User: The target is a hemerythrin domain-containing protein from Betaproteobacteria.

Target sequence: MKRSFPLIQLSREHHTALVLAKRAGTCVGDAAASAALLSRINSEYAPDLLAHFATEERELPGVVAPIAPSLILRLFNEHSQLRAFLARIHAGDVTALQPFGELLAAHVRFEERELFPCFETTSNN

Starting nanobody: DVQLQESGGGLVQAGGSLRLSCAASGSISSIIVIGWWRQAPGKEREFVARITSDGSIDLADSVKGRFTISIDSAENTLALQMNRLKPEDTAVYYCFAVARSAYWGQGTQVTVSS

Co-folded model of the target and the binder:
């Protein structure tokens, strides 16, 4: 892993997010697994994810927006959608798990493939 | 398109106050976040404060309790009330908005003398 500070910690958190996303997809049709995962998201994963989103929103726009404003637009839009899914999960809506997992995985890939490389190129140059 | 125009910067002694304003015009109904970043000489641009379209406010730890951010939606104006200013608050302050793209104002200088 070749990420620079502050991206190193954010990238480590992405591993946990991808595991969560996979679990959210594998719970489909299993009521007990879905209820257990929903409870674990609310008590354990959601606070860390919300903190993760806030850190990215504080750190990335100043560096990236002058060069690639569309990446920052996507960051805020997808964070807004993920927060809305987390609110549904907090309210007990197990049907939010699958679309949450799908978006979370796609969002992590966007950040690792497009957003973080843009930040690193801009910051190191 | 969104246009942002900052005002209210200037020179002030430590412990003093300033109020920055950012007038937004154009396609402002599409704004999902608006806020303030600042850049001190020789440093990277850093987050100060923002409001999202749902009304949620976030402030940098270094300014909590001293700075207040607000919107007058009837006037389409973002304000930053800066109290108990310190020399380390010296920077160019930029209004920033995200809508269909990301938009920066041109910046306003704040200088806090010791």
């Amino acid at each position: 892993m070749k990420r620079s500070f502050p991206l190193i910690q954010l990238s480590r958190e992405h591993h946990t997010a991808l595991v969560l996303a996979k679990r959210a997809g594998t719970c489909v049709g299993d009521a007990a697994a879905s209820a257990a995962l929903l409870s674990r998201i609310n008590s354990e994963y959601a606070p860390d994810l919300l903190a993760h989103f806030a850190t990215e929103e504080r750190e990335l726009p100043g560096v990236v927006a002058p060069i690639a404003p569309s990446l920052i637009l996507r960051l805020f839009n997808e964070h807004s959608q993920l927060r809305a899914f987390l609110a549904r999960i907090h309210a007990g809506d197990v049907t939010a798990l699958q679309p949450f997992g799908e978006l979370l995985a796609a969002h992590v890939r966007f950040e690792e493939r497009e957003l973080f490389p843009c930040f690193e190129t801009t910051s190191n140059n | 398109d969104v246009q942002l125009q900052e005002s209210g910067g200037g020179l002030v002694q430590a412990g003093g106050s300033l109020r920055l304003s950012c007038a937004a015009s154009g396609s402002i109904s599409s704004i999902i976040v608006i806020g303030w970043w600042r850049q001190a000489p020789g440093k990277e641009r850093e987050f100060v404060a923002r409001i999202t379209s749902d009304g949620s406010i976030d402030l940098a730890d270094s300014v909590k309790g001293r700075f207040t951010i607000s919107i007058d939606s009837a006037e389409n104006t973002l304000a930053l009330q800066m109290n108990r200013l310190k020399p380390e608050d010296t920077a160019v302050y930029y209004c920033f908005a995200v809508a269909r793209s990301a938009y920066w104002g041109q910046g306003t200088q704040v200088t806090v003398s010791s």

Model: Every structure and effect here is computed rather than measured, with outcomes drawn from comparing predicted interfaces.

User: Numbering each chain sequentially, would R to T at position 100 of the binder count as an affinity-maturing edit?

Model: Yes, it is predicted to mature affinity, and T100 is carried forward. This CDR3 residue only grazes target L73 as either arginine or threonine, so the contacts do not explain the gain. A long, charged side chain may simply be a poor neighbour for the leucine.

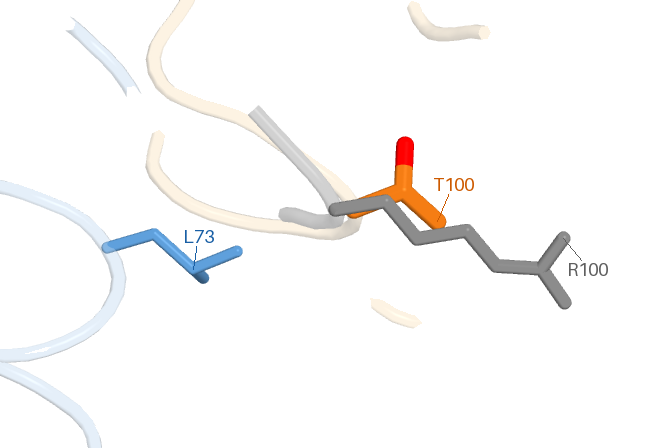
R to T at position 100 is shown beside target L73, with the old side chain gray, the new one orange and the target blue. The close-ups each come from a single predicted structure, whose polar contacts are dashed; the text follows the consensus of the predictions, so the two can differ.

User: How would you describe the impact of T to S at position 100 on binding?

Model: Negligible, the prediction suggests, so T100 stays. Serine brushes target L73 just as threonine does, which implies that threonine's extra methyl group matters little.

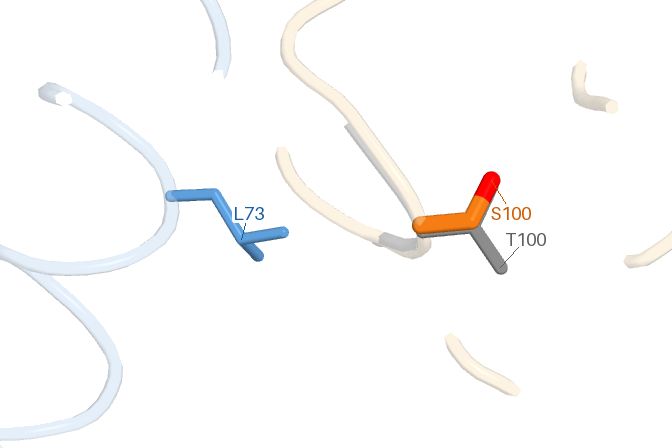
T to S at position 100 is shown with target L73.

User: Tell me whether A to E at position 102 improves affinity for the target.

Model: No, predicted affinity drops sharply. A102 in CDR3 rests against target P69 and I72, while the glutamate variant has no reliable bound arrangement. A larger, charged side chain probably fits badly against this nonpolar patch.

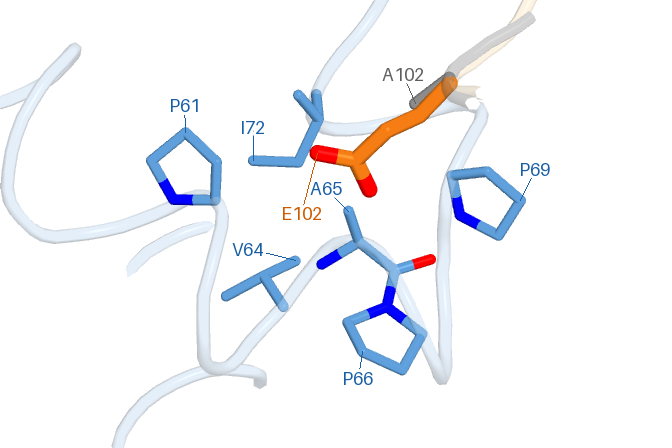
A to E at position 102 is overlaid on the earlier pose, near target residues including A65, P69 and I72.

User: Would F to W at position 96 mature affinity?

Model: No, it is predicted to erode affinity severely. F96 in CDR3 lies against target P61 and A65, and with tryptophan the binder cannot be placed with confidence. The double ring may be too bulky for the space.

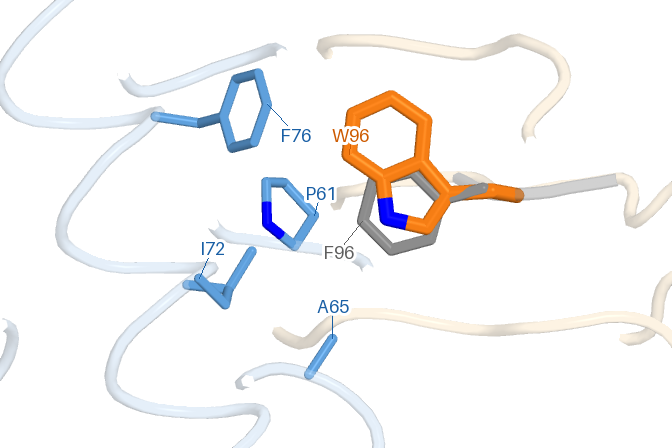
F to W at position 96 is overlaid on the earlier pose, with target P61, A65, I72 and F76.

User: What is the impact of F to I at position 96?

Model: Strongly negative, by the prediction. Phenylalanine's contacts with target P61 and A65 give way to an uncertain binding mode. Isoleucine is also hydrophobic, so the shape of the flat ring seems to matter as well as its oiliness.

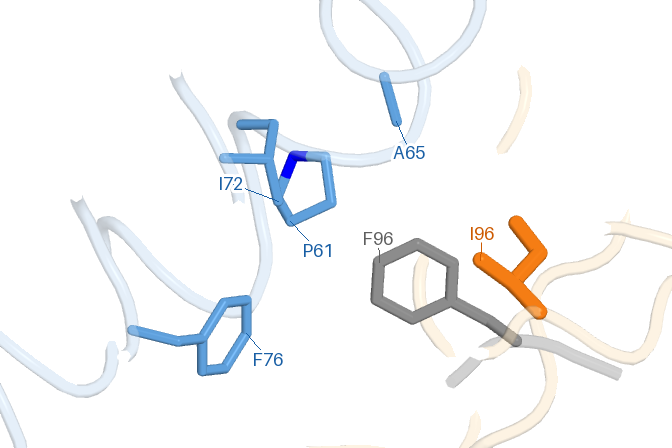
F to I at position 96 is shown among target P61, A65, I72 and F76.

User: Does T to R at position 52 improve affinity?

Model: Yes, modelled affinity improves, and R52 joins T100 in the best design so far. T52 in CDR2 has no consistent target contact, whereas arginine reaches target R83 and lies against it. That brings two positive charges close, and binder R50 also loses its salt bridge to target E57. The added packing may outweigh those costs, but the contacts offer no clear explanation.

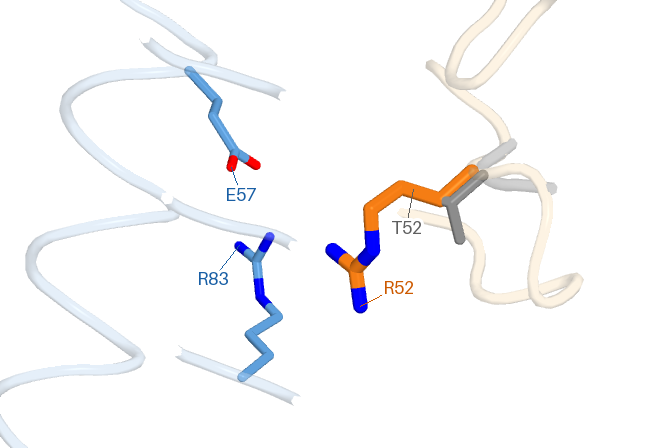
T to R at position 52 is shown with target E57 and R83.

User: Is R to F at position 52 an affinity-maturing step?

Model: No, it is expected to erode affinity greatly. Arginine leans on target R83, but phenylalanine yields no trustworthy complex. A rigid, nonpolar ring may be ill suited to the charged surface around target E57 and R83.

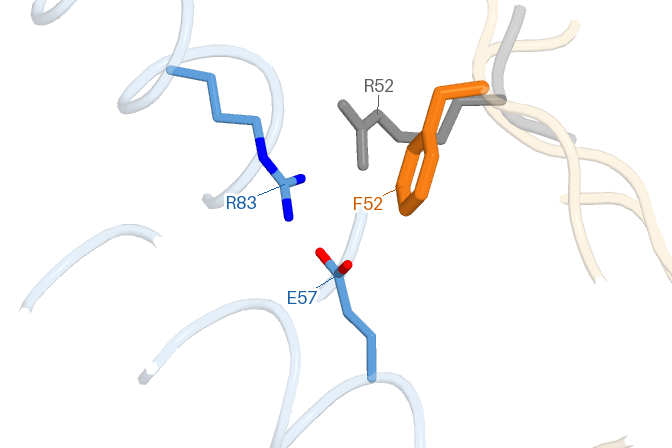
R to F at position 52 appears beside target E57 and R83.

User: How does S to T at position 56 affect binding?

Model: Negatively, according to the prediction, so S56 stays. Neither residue at this CDR2 position keeps contact with the target. The salt bridge between binder R50 and target E57 returns, yet the design fares worse, and the contacts leave that unexplained.

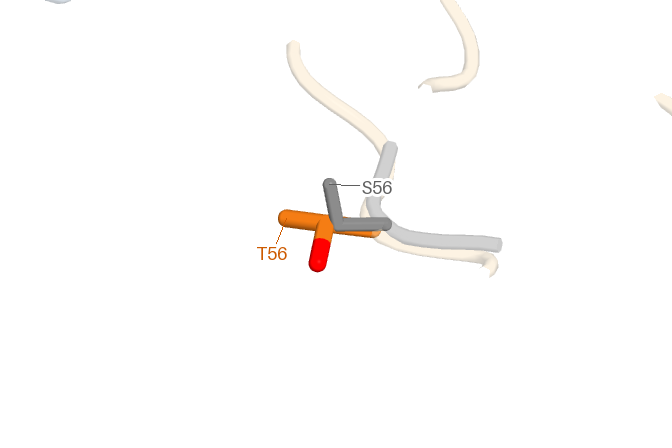
S to T at position 56 is shown with no target residue near enough to draw.

User: Can you tell me whether I to Y at position 32 improves affinity?

Model: No, computed affinity drops steeply. I32 in CDR1 nestles against target F76 and N77, and the tyrosine variant finds no convincing placement. Its large ring and polar hydroxyl probably cannot reproduce isoleucine's fit.

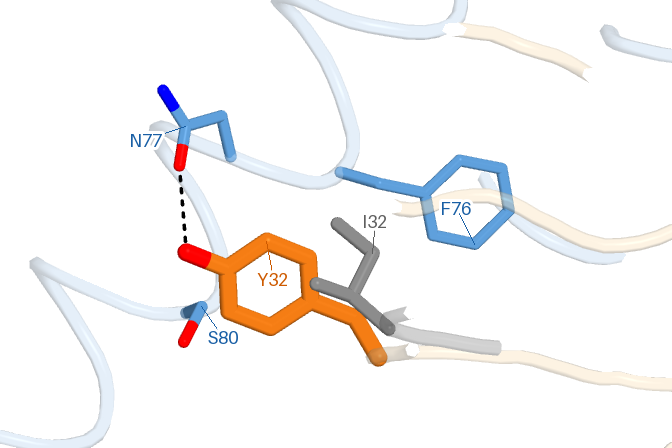
I to Y at position 32 is shown with target F76, N77 and S80.

User: Would R to Y at position 52 be considered affinity-maturing?

Model: No, it erodes predicted affinity. Tyrosine gives up the contact with target R83 to lie against target E57 and hydrogen bond to it. Binder R50 also gains packing against E57 and hydrogen bonds to the target backbone at A54 and E57. The hydroxyl may be why tyrosine suffers less than phenylalanine, but these new contacts do not account for the loss relative to arginine.

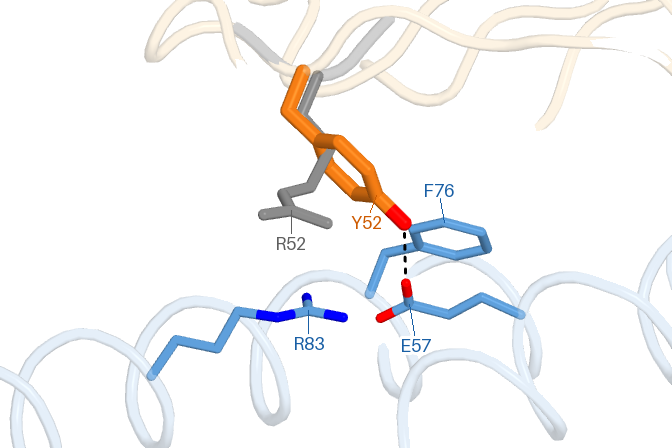
R to Y at position 52 is shown with target E57, F76 and R83.

User: How would you describe the impact of D to S at position 58?

Model: Very negative, as modelled. Binder D58 in CDR2 forms a salt bridge with target R58, and with serine the binder's position becomes uncertain. A short, neutral side chain cannot supply that charge pairing, which suggests the bridge is an important anchor.

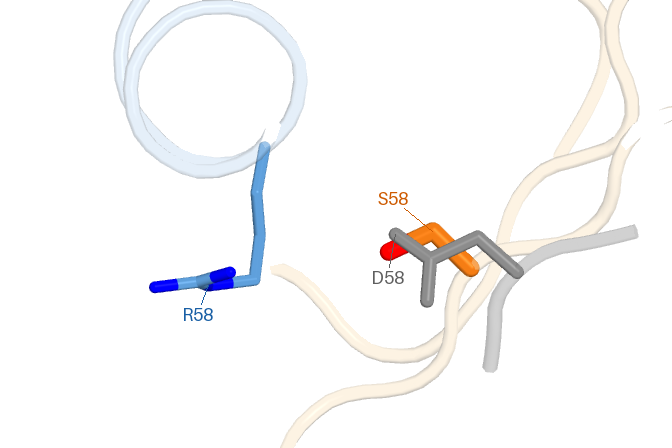
D to S at binder position 58 is shown with target R58.

User: Tell me whether S to H at position 101 improves affinity.

Model: No, a large drop is predicted. S101 in CDR3 only skims target P69 and L73, yet histidine leaves no dependable model of the complex. Such light contact may still leave too little room for a ring.

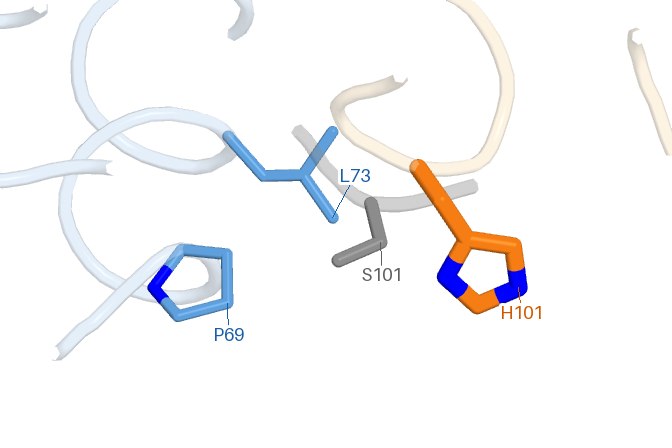
S to H at position 101 appears with target P69 and L73.

User: Does F to Y at position 96 mature affinity?

Model: No, it erodes computed affinity heavily. Tyrosine adds just a hydroxyl to the ring that meets target P61 and A65, but no credible bound structure emerges. With tryptophan and isoleucine also faring badly, the site appears selective for size, shape and a nonpolar surface together.

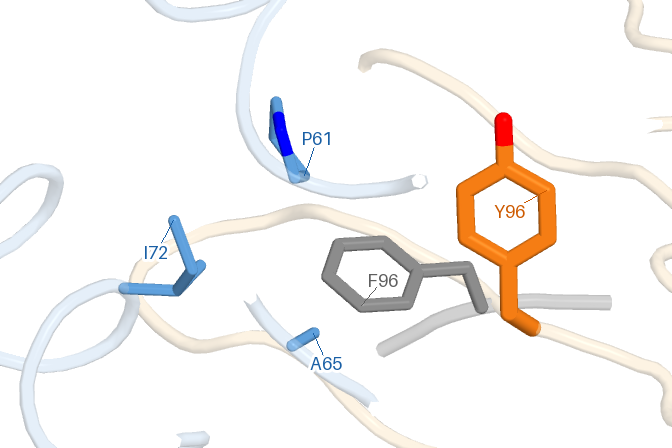
F to Y at position 96 is shown with target P61, A65 and I72.

User: What does I to V at position 32 do to binding?

Model: The predicted impact is strongly negative. Isoleucine reaches target F76 and N77, whereas valine, only a carbon smaller, leaves the docking in doubt. Since the larger tyrosine also does poorly, this position seems to need a close match in size.

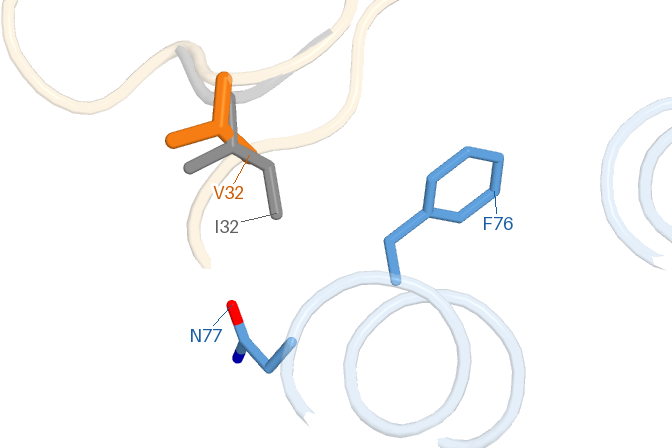
I to V at position 32 is overlaid on the earlier pose, beside target F76 and N77.

User: Does V to G at position 98 improve affinity?

Model: No, expected affinity falls a long way. V98 in CDR3 sits against target L73 and F76, and the glycine variant has no well-defined place on the target. Removing the side chain probably sacrifices hydrophobic packing and may loosen the loop too.

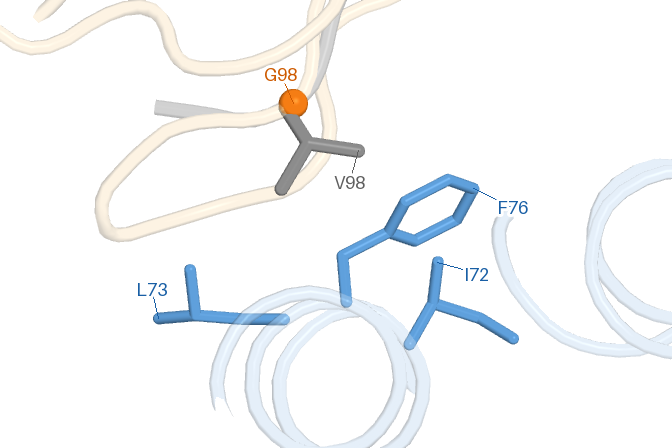
V to G at position 98 is overlaid on the earlier pose, with target I72, L73 and F76.

User: Would S to V at position 101 be an affinity-maturing step?

Model: No, it is predicted to erode affinity badly. Serine lightly touches target P69 and L73, but with valine the complex cannot be modelled reliably. As with histidine, extra bulk or the loss of serine's hydroxyl could disturb the loop, though the contacts do not settle the cause.

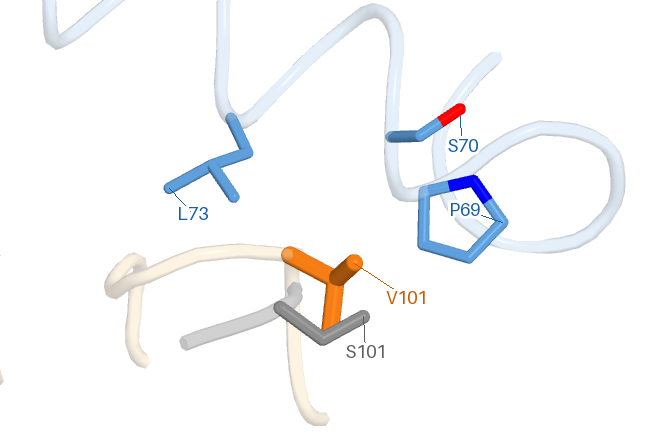
S to V at position 101 is overlaid on the earlier pose, with target P69, S70 and L73.

User: How would you describe the impact of R to P at position 52?

Model: Negligible in the prediction, so the best design so far keeps R52. Proline loses the contact with target R83 and makes no lasting one of its own. Binder R50 regains its salt bridge to target E57 but nears the like-charged target R58, binder W104 picks up target P61, and binder I32 leaves target N77. These shifts may cancel out, and the tie suggests that touching R83 is dispensable.

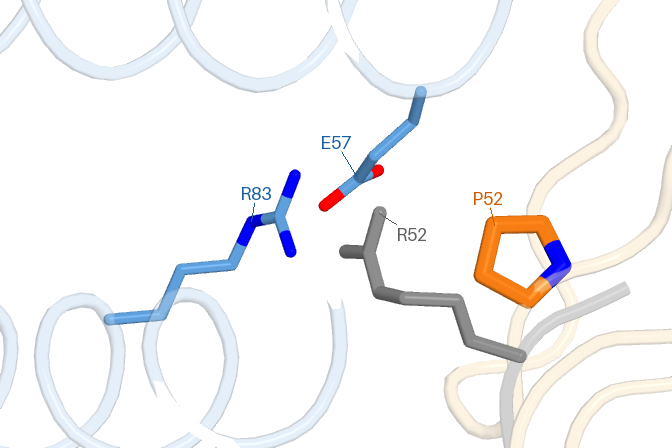
R to P at position 52 is shown with target E57 and R83.

User: Tell me whether R to I at position 50 improves affinity.

Model: Yes, predicted affinity improves, and I50 is kept. By this step R50 in CDR2 only grazes target E57, and isoleucine lightly meets both E57 and F76 of the target. Binder F96 meanwhile trades its contact with target A65 for one with target F76. The gain may come from that repacking, or from removing a little-used positive charge near binder R52.

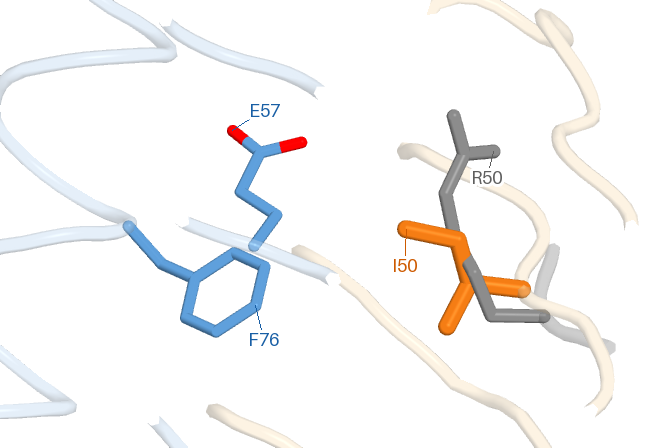
R to I at position 50 is shown with target E57 and F76.

User: Which design is best overall?

Model: It combines R to T at position 100, T to R at position 52 and R to I at position 50: DVQLQESGGGLVQAGGSLRLSCAASGSISSIIVIGWWRQAPGKEREFVAIIRSDGSIDLADSVKGRFTISIDSAENTLALQMNRLKPEDTAVYYCFAVATSAYWGQGTQVTVSS

It is predicted to bind far better than the starting nanobody, with a confidently modelled interface. Its R52 now forms a salt bridge with target E57, the partner R50 has in the starting design, while still lying against target R83.

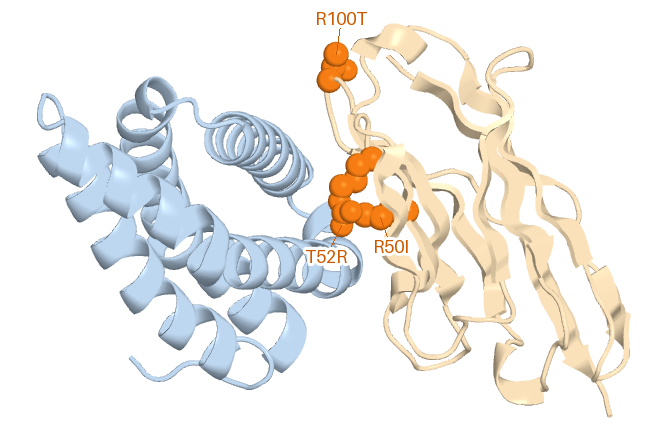
The whole final complex is shown with the target pale blue, the binder pale orange and the side chains that differ from the start as orange spheres.

User: What does this target want from a binder?

Model: The predictions favor closely fitted nonpolar side chains against its helices: binder I32 on target F76 and N77, F96 on target P61 and F76, V98 on target L73 and F76, and a small A102 on target P69 and I72. Binder V33, W37, F47 and W104 add packing, though no step tests them.

Among charged contacts, they favor an acidic binder D58 facing target R58. Binder position 52 does well with arginine, although proline matches it while R50 is present. With R52 in place, isoleucine is preferred to arginine at 50, and the CDR3 loop does best with threonine or serine at 100 and serine at 101.

They argue against aromatic rings at 52, threonine at 56, glutamate at 102, larger residues at 101, and stripping away the side chain at 98 or the charge at 58. Even conservative edits at 32 and 96 carry a large predicted cost.